Interviewer: What chemical problem does this site on the ribosome maturation factor RimP, from Spirochaetia, pose for a nanobody?

The target sequence is MLQTGIQQNELFAEYAPLLEALGITLVDISRVDHGLTVGISIIIMTKDHEVSIAECSKVYKLVYPRMEMKLGERDLQLEVSTPGLQRTMRDYYEFSLYTGKRVRIYDTGYAQWVSGVIESSDDKSITLTSAQIGDSTEIVESMVVDFSKIQKAKLDYRWEDNSHGN

The starting nanobody is QVQLVESGGGLVQAGGSLRLSCAASGFSVEPAFDWWYRQAPGKEREWVAAISIPKNKTWYADSVKGRFTISRDNAKNTVYLQMNSLKPEDTAVYYCNVLTVDEDDEISDYWGQGTQVTVSA

Modelled complex:
């Protein structure tokens, strides 16, 4: 199931504004403590280009010393990455980041996977266009799906939908 | 040489107010972002408030929202933290942080030495 509240997570709230000032969008940040080792996983994106190696390095150089100061004697393992083409989303917030991208959601009302392009999202629902319910060949031009109906969601990259040349 | 000069810390009764200042000088590149952090004894350092430059957009930790206000005087290169309705839980060393990004996108990150704030019951 997807979660709510990533924007109120302490690490997310700390770093999202800092990255925004640098033109970088924070998608997700997580912390896992294993004894004396602390793992931090950061997923970033940009709005109008592919994330570069230089941008990942910039985020790493910004976050590493801040986390190191928190951790004292504990070892830090920090990863910075981008969303995969078929990323499984963790928080409903992510829908707001993917406007114009195709997603697959498992809709509990239909008991089916629904694929469509995110036109918009608010704090309760998404609006999908060019939607396809299950294996049906019928295209639903526009549909609104309440977050409460969404059990799972993934990015649904398709080569034919690549719009780099728009 | 970059210098960060923090001031305004001290001892105050619960319910009182303090105003922290961090005057910055010696930068060859304009600051892009300012933070206030704090660290209580035995705890991890935590963020408190942030302000972007030049747009002056602000963010606050939930624990201080409505009580603390970050602001900046761009002409003086000074960031402020107005702390109202102080609680014993606000007792900590407060640090300012200044971030710069140069023309080659190299990040430089500067920290003050900290100023003690003690809030008595």
């Amino acid at each position: 199931m997807l979660q709510t509240g990533i924007q109120q997570n302490e690490l997310f709230a700390e770093y999202a504004p800092l990255l925004e000032a640098l033109g970088i969008t924070l998608v997700d940040i997580s912390r896992v403590d294993h004894g004396l080792t602390v793992g931090i996983s950061i997923i970033i994106m940009t709005k109008d280009h592919e994330v570069s190696i230089a941008e990942c390095s910039k985020v790493y150089k910004l976050v590493y010393p801040r986390m190191e100061m928190k951790l004292g004697e504990r070892d830090l393992q920090l990863e910075v990455s981008t969303p995969g083409l078929q990323r499984t989303m963790r928080d409903y917030y992510e829908f707001s980041l993917y406007t114009g991208k195709r997603v697959r959601i498992y809709d509990t009302g239909y008991a089916q996977w629904v694929s469509g392009v995110i036109e918009s999202s608010d704090d309760k629902s998404i609006t999908l266009t060019s939607a396809q319910i299950g294996d049906s060949t019928e295209i639903v031009e526009s549909m609104v799906v309440d977050f409460s109906k969404i059990q799972k969601a993934k990015l649904d990259y398709r080569w034919e939908d690549n719009s780099h040349g728009n | 040489q970059v210098q960060l000069v923090e001031s305004g810390g001290g001892l105050v009764q619960a319910g009182g107010s303090l105003r922290l200042s961090c005057a910055a000088s010696g930068f060859s590149v304009e600051p892009a972002f300012d933070w206030w952090y704090r660290q209580a004894p035995g705890k991890e350092r935590e963020w408190v408030a942030a302000i972007s430059i030049p747009k002056n957009k602000t963010w606050y930790a939930d624990s201080v929202k409505g009580r603390f206000t970050i602001s900046r005087d761009n002409a003086k290169n000074t960031v402020y933290l107005q702390m109202n309705s102080l609680k014993p839980e606000d007792t900590a060393v407060y640090y300012c942080n200044v971030l710069t990004v140069d023309e080659d996108d190299e990040i430089s990150d500067y920290w003050g030495q900290g100023t003690q704030v003690t809030v008595s019951a």

Designer: The site is mostly helical and mixes hydrophobic side chains with acidic and basic ones, so a binder has to cover greasy surface while accommodating the charges nearby. All structures and binding effects here are inferred by computation, not observed. Numbering is sequential along each chain and follows no antibody scheme.

Interviewer: The first candidate changes the binder's leucine 99 to glycine, in CDR3. What does that do?

Designer: Leu99 rests against the target's Leu62, and the change is predicted to diminish binding greatly. No reliable pose emerges. Glycine probably leaves a gap where the leucines met, and it may also loosen the loop.

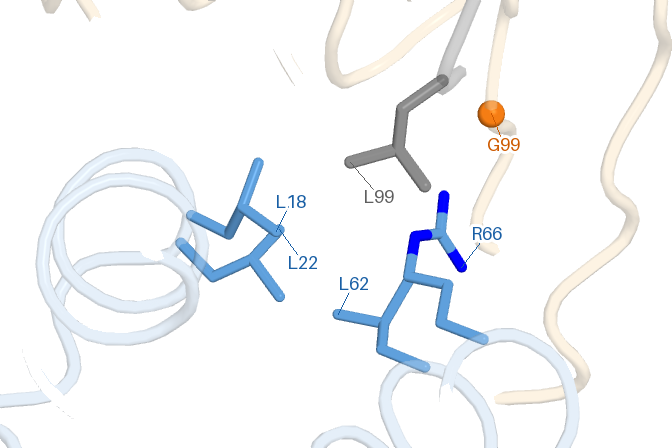
Leucine 99 to glycine, with the old side chain in gray, the new residue in orange, and the target's Leu18, Leu22, Leu62 and Arg66 in blue. Only one of the repeated predictions is pictured each time, with dashes for its possible hydrogen bonds; the discussion ignores those that don't recur across predictions.

Interviewer: What about phenylalanine 33 to serine, in CDR1?

Designer: The binder's Phe33 lies across the target's Pro17, Leu18 and Ala21. This candidate is expected to be a much weaker binder. Its placement is uncertain, but a small polar side chain presumably cannot cover that nonpolar stretch of helix.

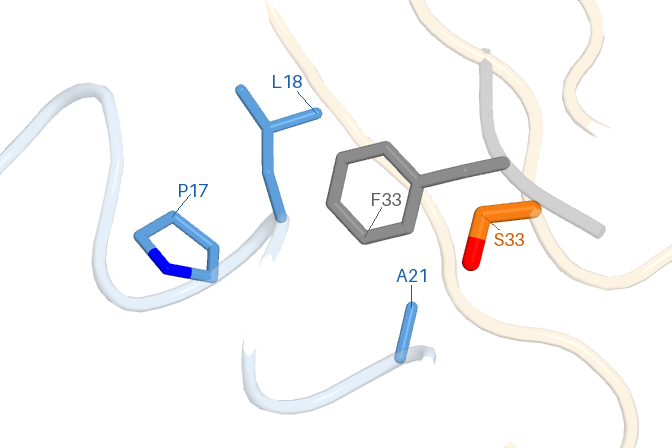
Phenylalanine 33 to serine, beside the target's Pro17, Leu18 and Ala21.

Interviewer: And aspartate 109 to arginine, in CDR3?

Designer: Asp109 forms a salt bridge with the target's Arg66. Reversing its charge is predicted to be severely damaging. There is no dependable pose to inspect, though repulsion between the arginines is a likely cause.

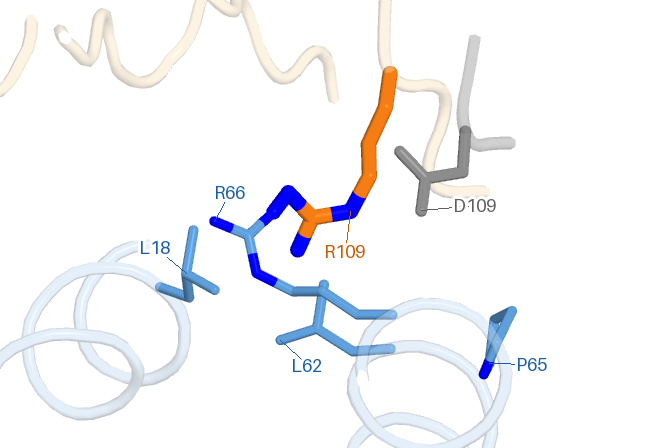
Aspartate 109 to arginine, with the target's Leu18, Leu62, Pro65 and Arg66.

Interviewer: How does valine 101 to tyrosine fare, in the same loop?

Designer: Val101 only grazes the target's Leu22, and the change is predicted to diminish binding. Tyrosine does settle against Leu22, but the backbone hydrogen bond from the binder's Arg45 to the target's Lys70 disappears. Making room for the ring may shift the binder at a cost elsewhere.

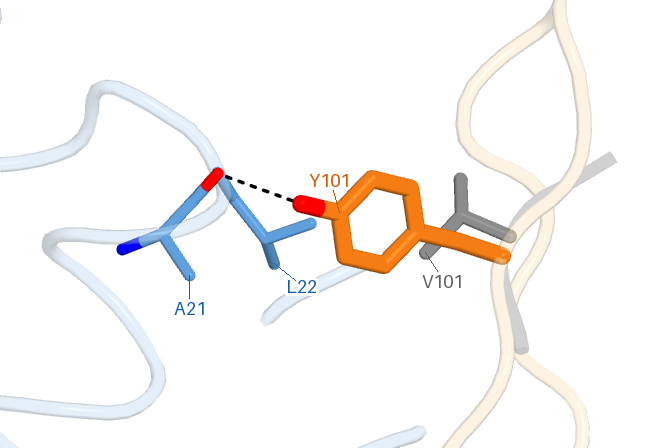
Valine 101 to tyrosine, near the target's Ala21 and Leu22.

Interviewer: What happens with isoleucine 107 to glutamate?

Designer: Ile107, also in CDR3, leans on the target's Lys58 and Leu62. The change is predicted to be very damaging, and the binder can no longer be placed with confidence. Glutamate could in principle pair with the lysine, but burying a charge against leucine probably costs more.

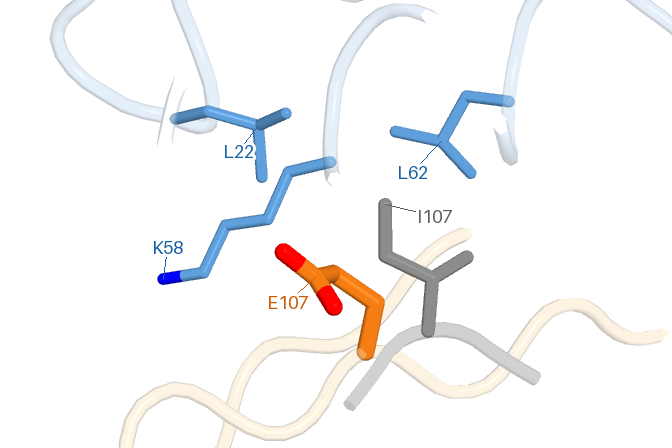
Isoleucine 107 to glutamate, with the target's Leu22, Lys58 and Leu62.

Interviewer: Suppose aspartate 105 to tyrosine comes together with isoleucine 107 to leucine?

Designer: In CDR3, Asp105 lies against the target's Lys58 and forms a salt bridge with it, while Ile107 touches Lys58 and Leu62. The candidate is expected to be a weaker binder. Tyr105 still meets Lys58 but without the charge pairing, and Leu107 keeps only Leu62. Either loss could matter, and the two changes cannot be separated.

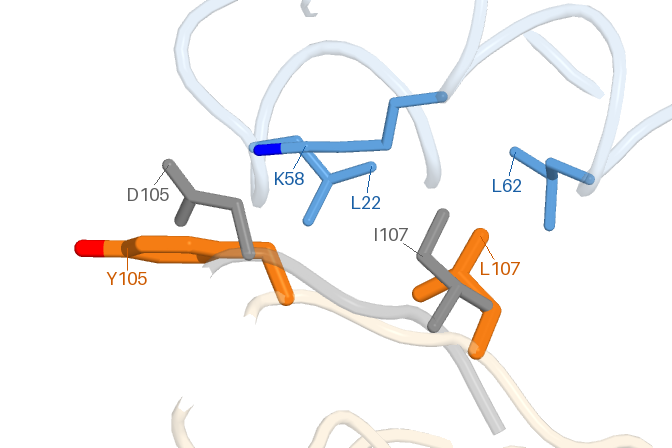
Aspartate 105 to tyrosine and isoleucine 107 to leucine, with the target's Leu22, Lys58 and Leu62.

Interviewer: Back in CDR1, what does phenylalanine 33 to aspartate do?

Designer: Replacing the ring that covers the target's Pro17, Leu18 and Ala21 is predicted to diminish binding sharply. No trustworthy pose results. Aspartate is short and prefers water, so it likely suits this patch poorly.

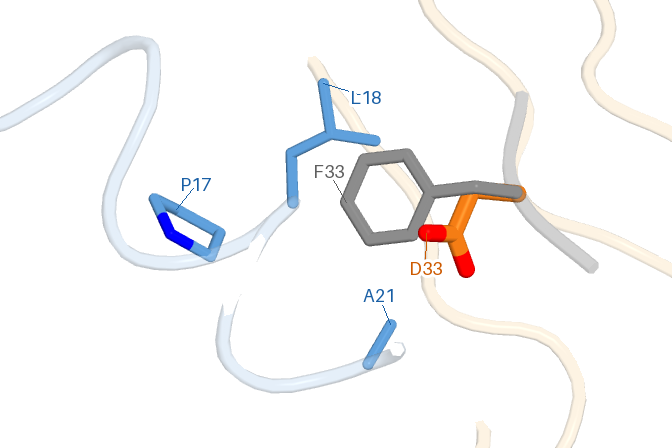
Phenylalanine 33 to aspartate, with the variant laid onto the earlier design's pose beside the target's Pro17, Leu18 and Ala21.

Interviewer: And phenylalanine 33 to asparagine?

Designer: The same ring contacts are at stake, and this candidate too is expected to be a far weaker binder, with no settled pose. Asparagine is neutral, which suggests that charge alone does not explain the aspartate result. Lost hydrophobic cover is a plausible common cause.

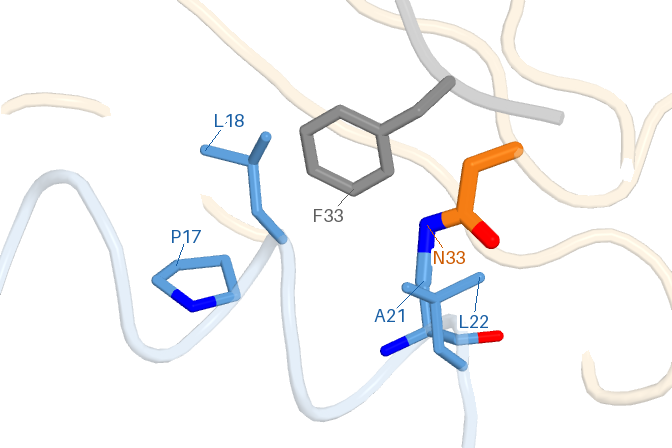
Phenylalanine 33 to asparagine, with the target's Pro17, Leu18, Ala21 and Leu22.

Interviewer: In CDR2, what comes of tryptophan 59 to serine?

Designer: Trp59 sits against the target's Pro17. The change is predicted to be damaging, though less so than those at position 33. The resulting pose is uncertain. Aromatic faces pair well with proline rings, and serine probably forfeits that contact.

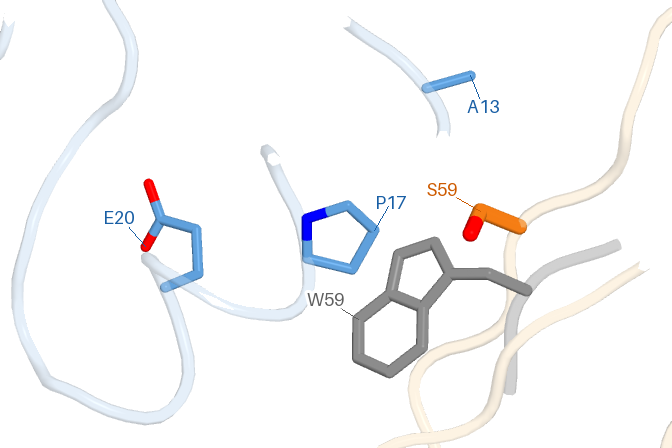
Tryptophan 59 to serine, near the target's Ala13, Pro17 and Glu20.

Interviewer: What about phenylalanine 33 to tyrosine?

Designer: This adds just a hydroxyl to the ring lying on the target's Pro17, Leu18 and Ala21. It is predicted to diminish binding greatly, and again no convincing pose appears. The hydroxyl may lack room or a hydrogen-bonding partner, so being aromatic does not seem to be enough. The starting nanobody remains the working design.

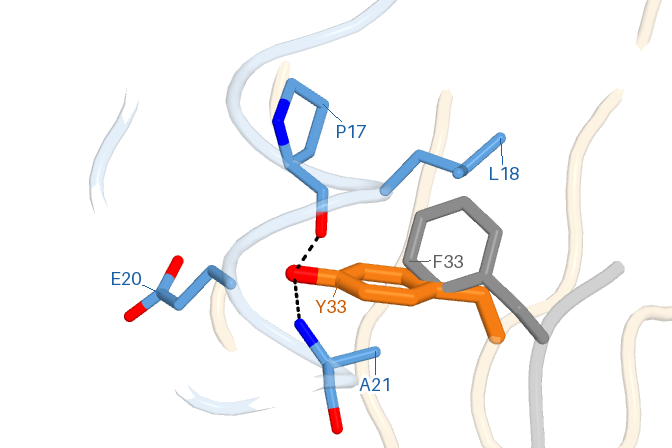
Phenylalanine 33 to tyrosine, with the target's Pro17, Leu18, Glu20 and Ala21.

Interviewer: How does lysine 57 to asparagine fare alongside aspartate 105 to lysine?

Designer: Both old residues form salt bridges, Lys57 in CDR2 with the target's Glu20, and Asp105 with the target's Lys58. The pair is predicted to boost binding, and both changes enter the working design.

Asn57 makes no lasting contact, while Lys105 hydrogen-bonds to the backbone of the target's Ala21 and lies against Leu22. The binder's Asp104 gains a backbone hydrogen bond to Lys58, its Ile107 trades Lys58 for Leu22, and its Arg45 loses the bond to the target's Lys70. CDR3 may be seated better, with lysine offering both a hydrocarbon stem and a polar tip, but neither change can be credited alone.

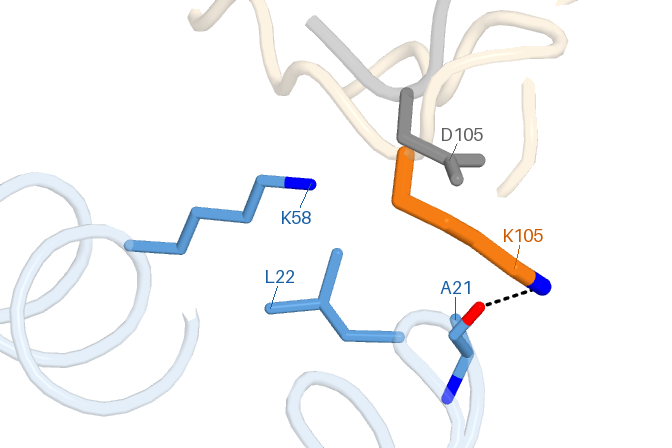
Aspartate 105 to lysine, with the old binder laid onto the new pose beside the target's Ala21, Leu22 and Lys58.

Interviewer: What does glutamate 106 to asparagine do from there?

Designer: Glu106 in CDR3, which pairs with the target's Lys61 in the starting complex, now forms a salt bridge with Lys58. The change is predicted to be advantageous and is carried forward. Asn106 merely brushes Lys58, so the contacts do not explain the gain.

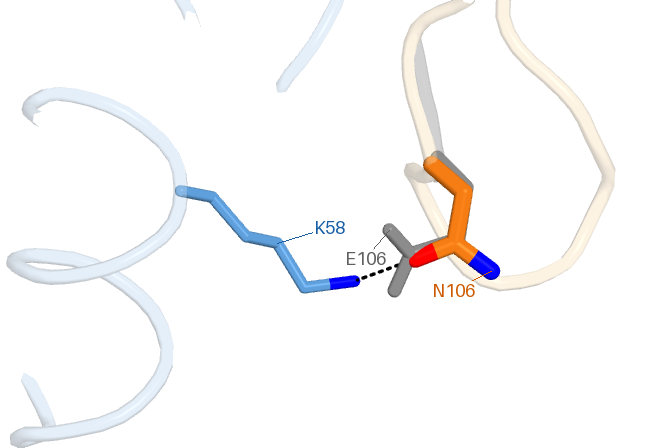
Glutamate 106 to asparagine, beside the target's Lys58.

Interviewer: And serine 28 to threonine, in CDR1?

Designer: Ser28 has no consistent contact with the target. The change is predicted to be tolerated, leaving binding about the same. Threonine also stays clear of the target, which likely explains the indifference. The working design keeps serine.

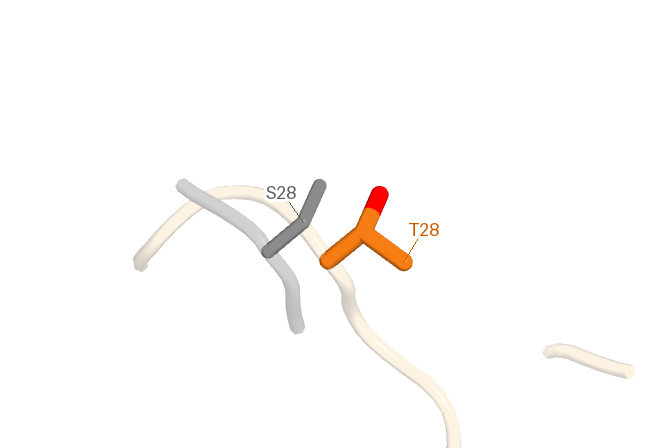
Serine 28 to threonine, with no target residue close enough to be drawn.

Interviewer: What happens with leucine 99 to valine?

Designer: In the working design, Leu99 rests on the target's Leu18. This candidate is expected to be a stronger binder and becomes the working design. Val99 keeps that contact, and the binder's Trp35 now reaches the target's Pro17. A smaller hydrophobic side chain may let the surfaces settle closer while still filling space that glycine leaves empty.

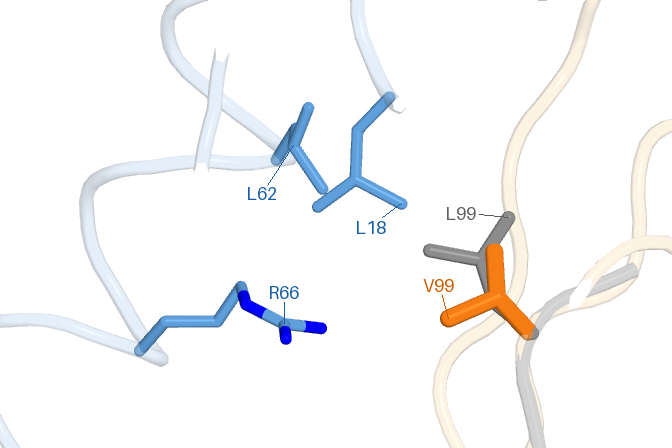
Leucine 99 to valine, with the target's Leu18, Leu62 and Arg66.

Interviewer: What about lysine 105 to histidine together with isoleucine 107 to valine?

Designer: Lys105 hydrogen-bonds to the backbone of the target's Ala21, lies on Leu22, and by now also bonds to Lys58 through its own backbone. Ile107 touches the target's Leu22 and Leu62. The pair is predicted to be severely damaging and is not kept. His105 only skims its former partners, whereas Val107 retains both leucine contacts. That points toward position 105, although valine's smaller size could contribute.

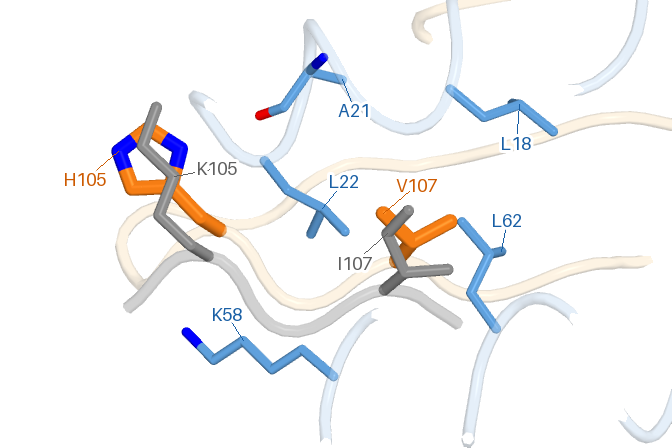
Lysine 105 to histidine and isoleucine 107 to valine, with the target's Leu18, Ala21, Leu22, Lys58 and Leu62.

Interviewer: How does tryptophan 59 to phenylalanine fare?

Designer: Trp59 still sits against the target's Pro17. The change is predicted to diminish binding, so tryptophan stays. Phe59 holds no stable contact with the target. Taken with the serine result, this suggests that the position needs the reach of the larger ring system.

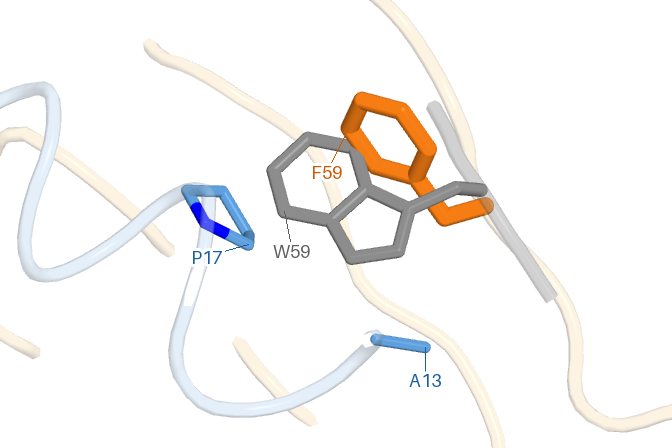
Tryptophan 59 to phenylalanine, near the target's Ala13 and Pro17.

Interviewer: Which design comes out best overall?

Designer: The one carrying lysine 57 to asparagine, leucine 99 to valine, aspartate 105 to lysine and glutamate 106 to asparagine. It is expected to be a much stronger binder than the starting nanobody, and its interface is modelled with confidence.

Its sequence is QVQLVESGGGLVQAGGSLRLSCAASGFSVEPAFDWWYRQAPGKEREWVAAISIPKNNTWYADSVKGRFTISRDNAKNTVYLQMNSLKPEDTAVYYCNVVTVDEDKNISDYWGQGTQVTVSA

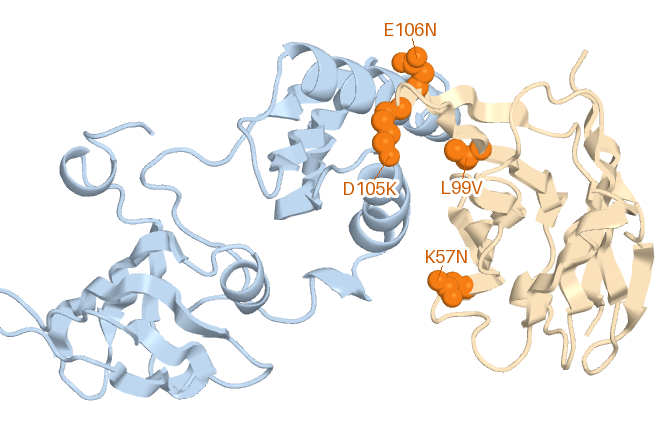
The whole final complex, with the target in pale blue, the binder in pale orange, and the side chains that differ from the start as orange spheres.

Interviewer: So what does this target want from a binder?

Designer: The predictions favor closely fitted hydrophobic cover over the target's Pro17, Leu18, Ala21, Leu22 and Leu62. On the binder, that means phenylalanine at 33, tryptophan at 59, a compact valine at 99 and isoleucine at 107. Around that patch, they favor aspartate at 109 facing the target's Arg66, neutral asparagine at 106, and lysine at 105, which arrives together with asparagine at 57.

Other modelled contacts go untested. The binder's Trp35, Trp47 and Trp111 add aromatic cover, its Tyr37 and Asn97 hydrogen-bond to the target's Arg66, and its Glu44 pairs with the target's Arg31 and Arg74.

The predictions argue against polar groups at binder position 33, even an added hydroxyl, and against smaller side chains at 59, glycine at 99, a bulky tyrosine at 101, a negative charge at 107 or a positive one at 109. Salt bridges need judging individually, since the favored design gives up those at 57, 105 and 106 while keeping the one to the target's Arg66.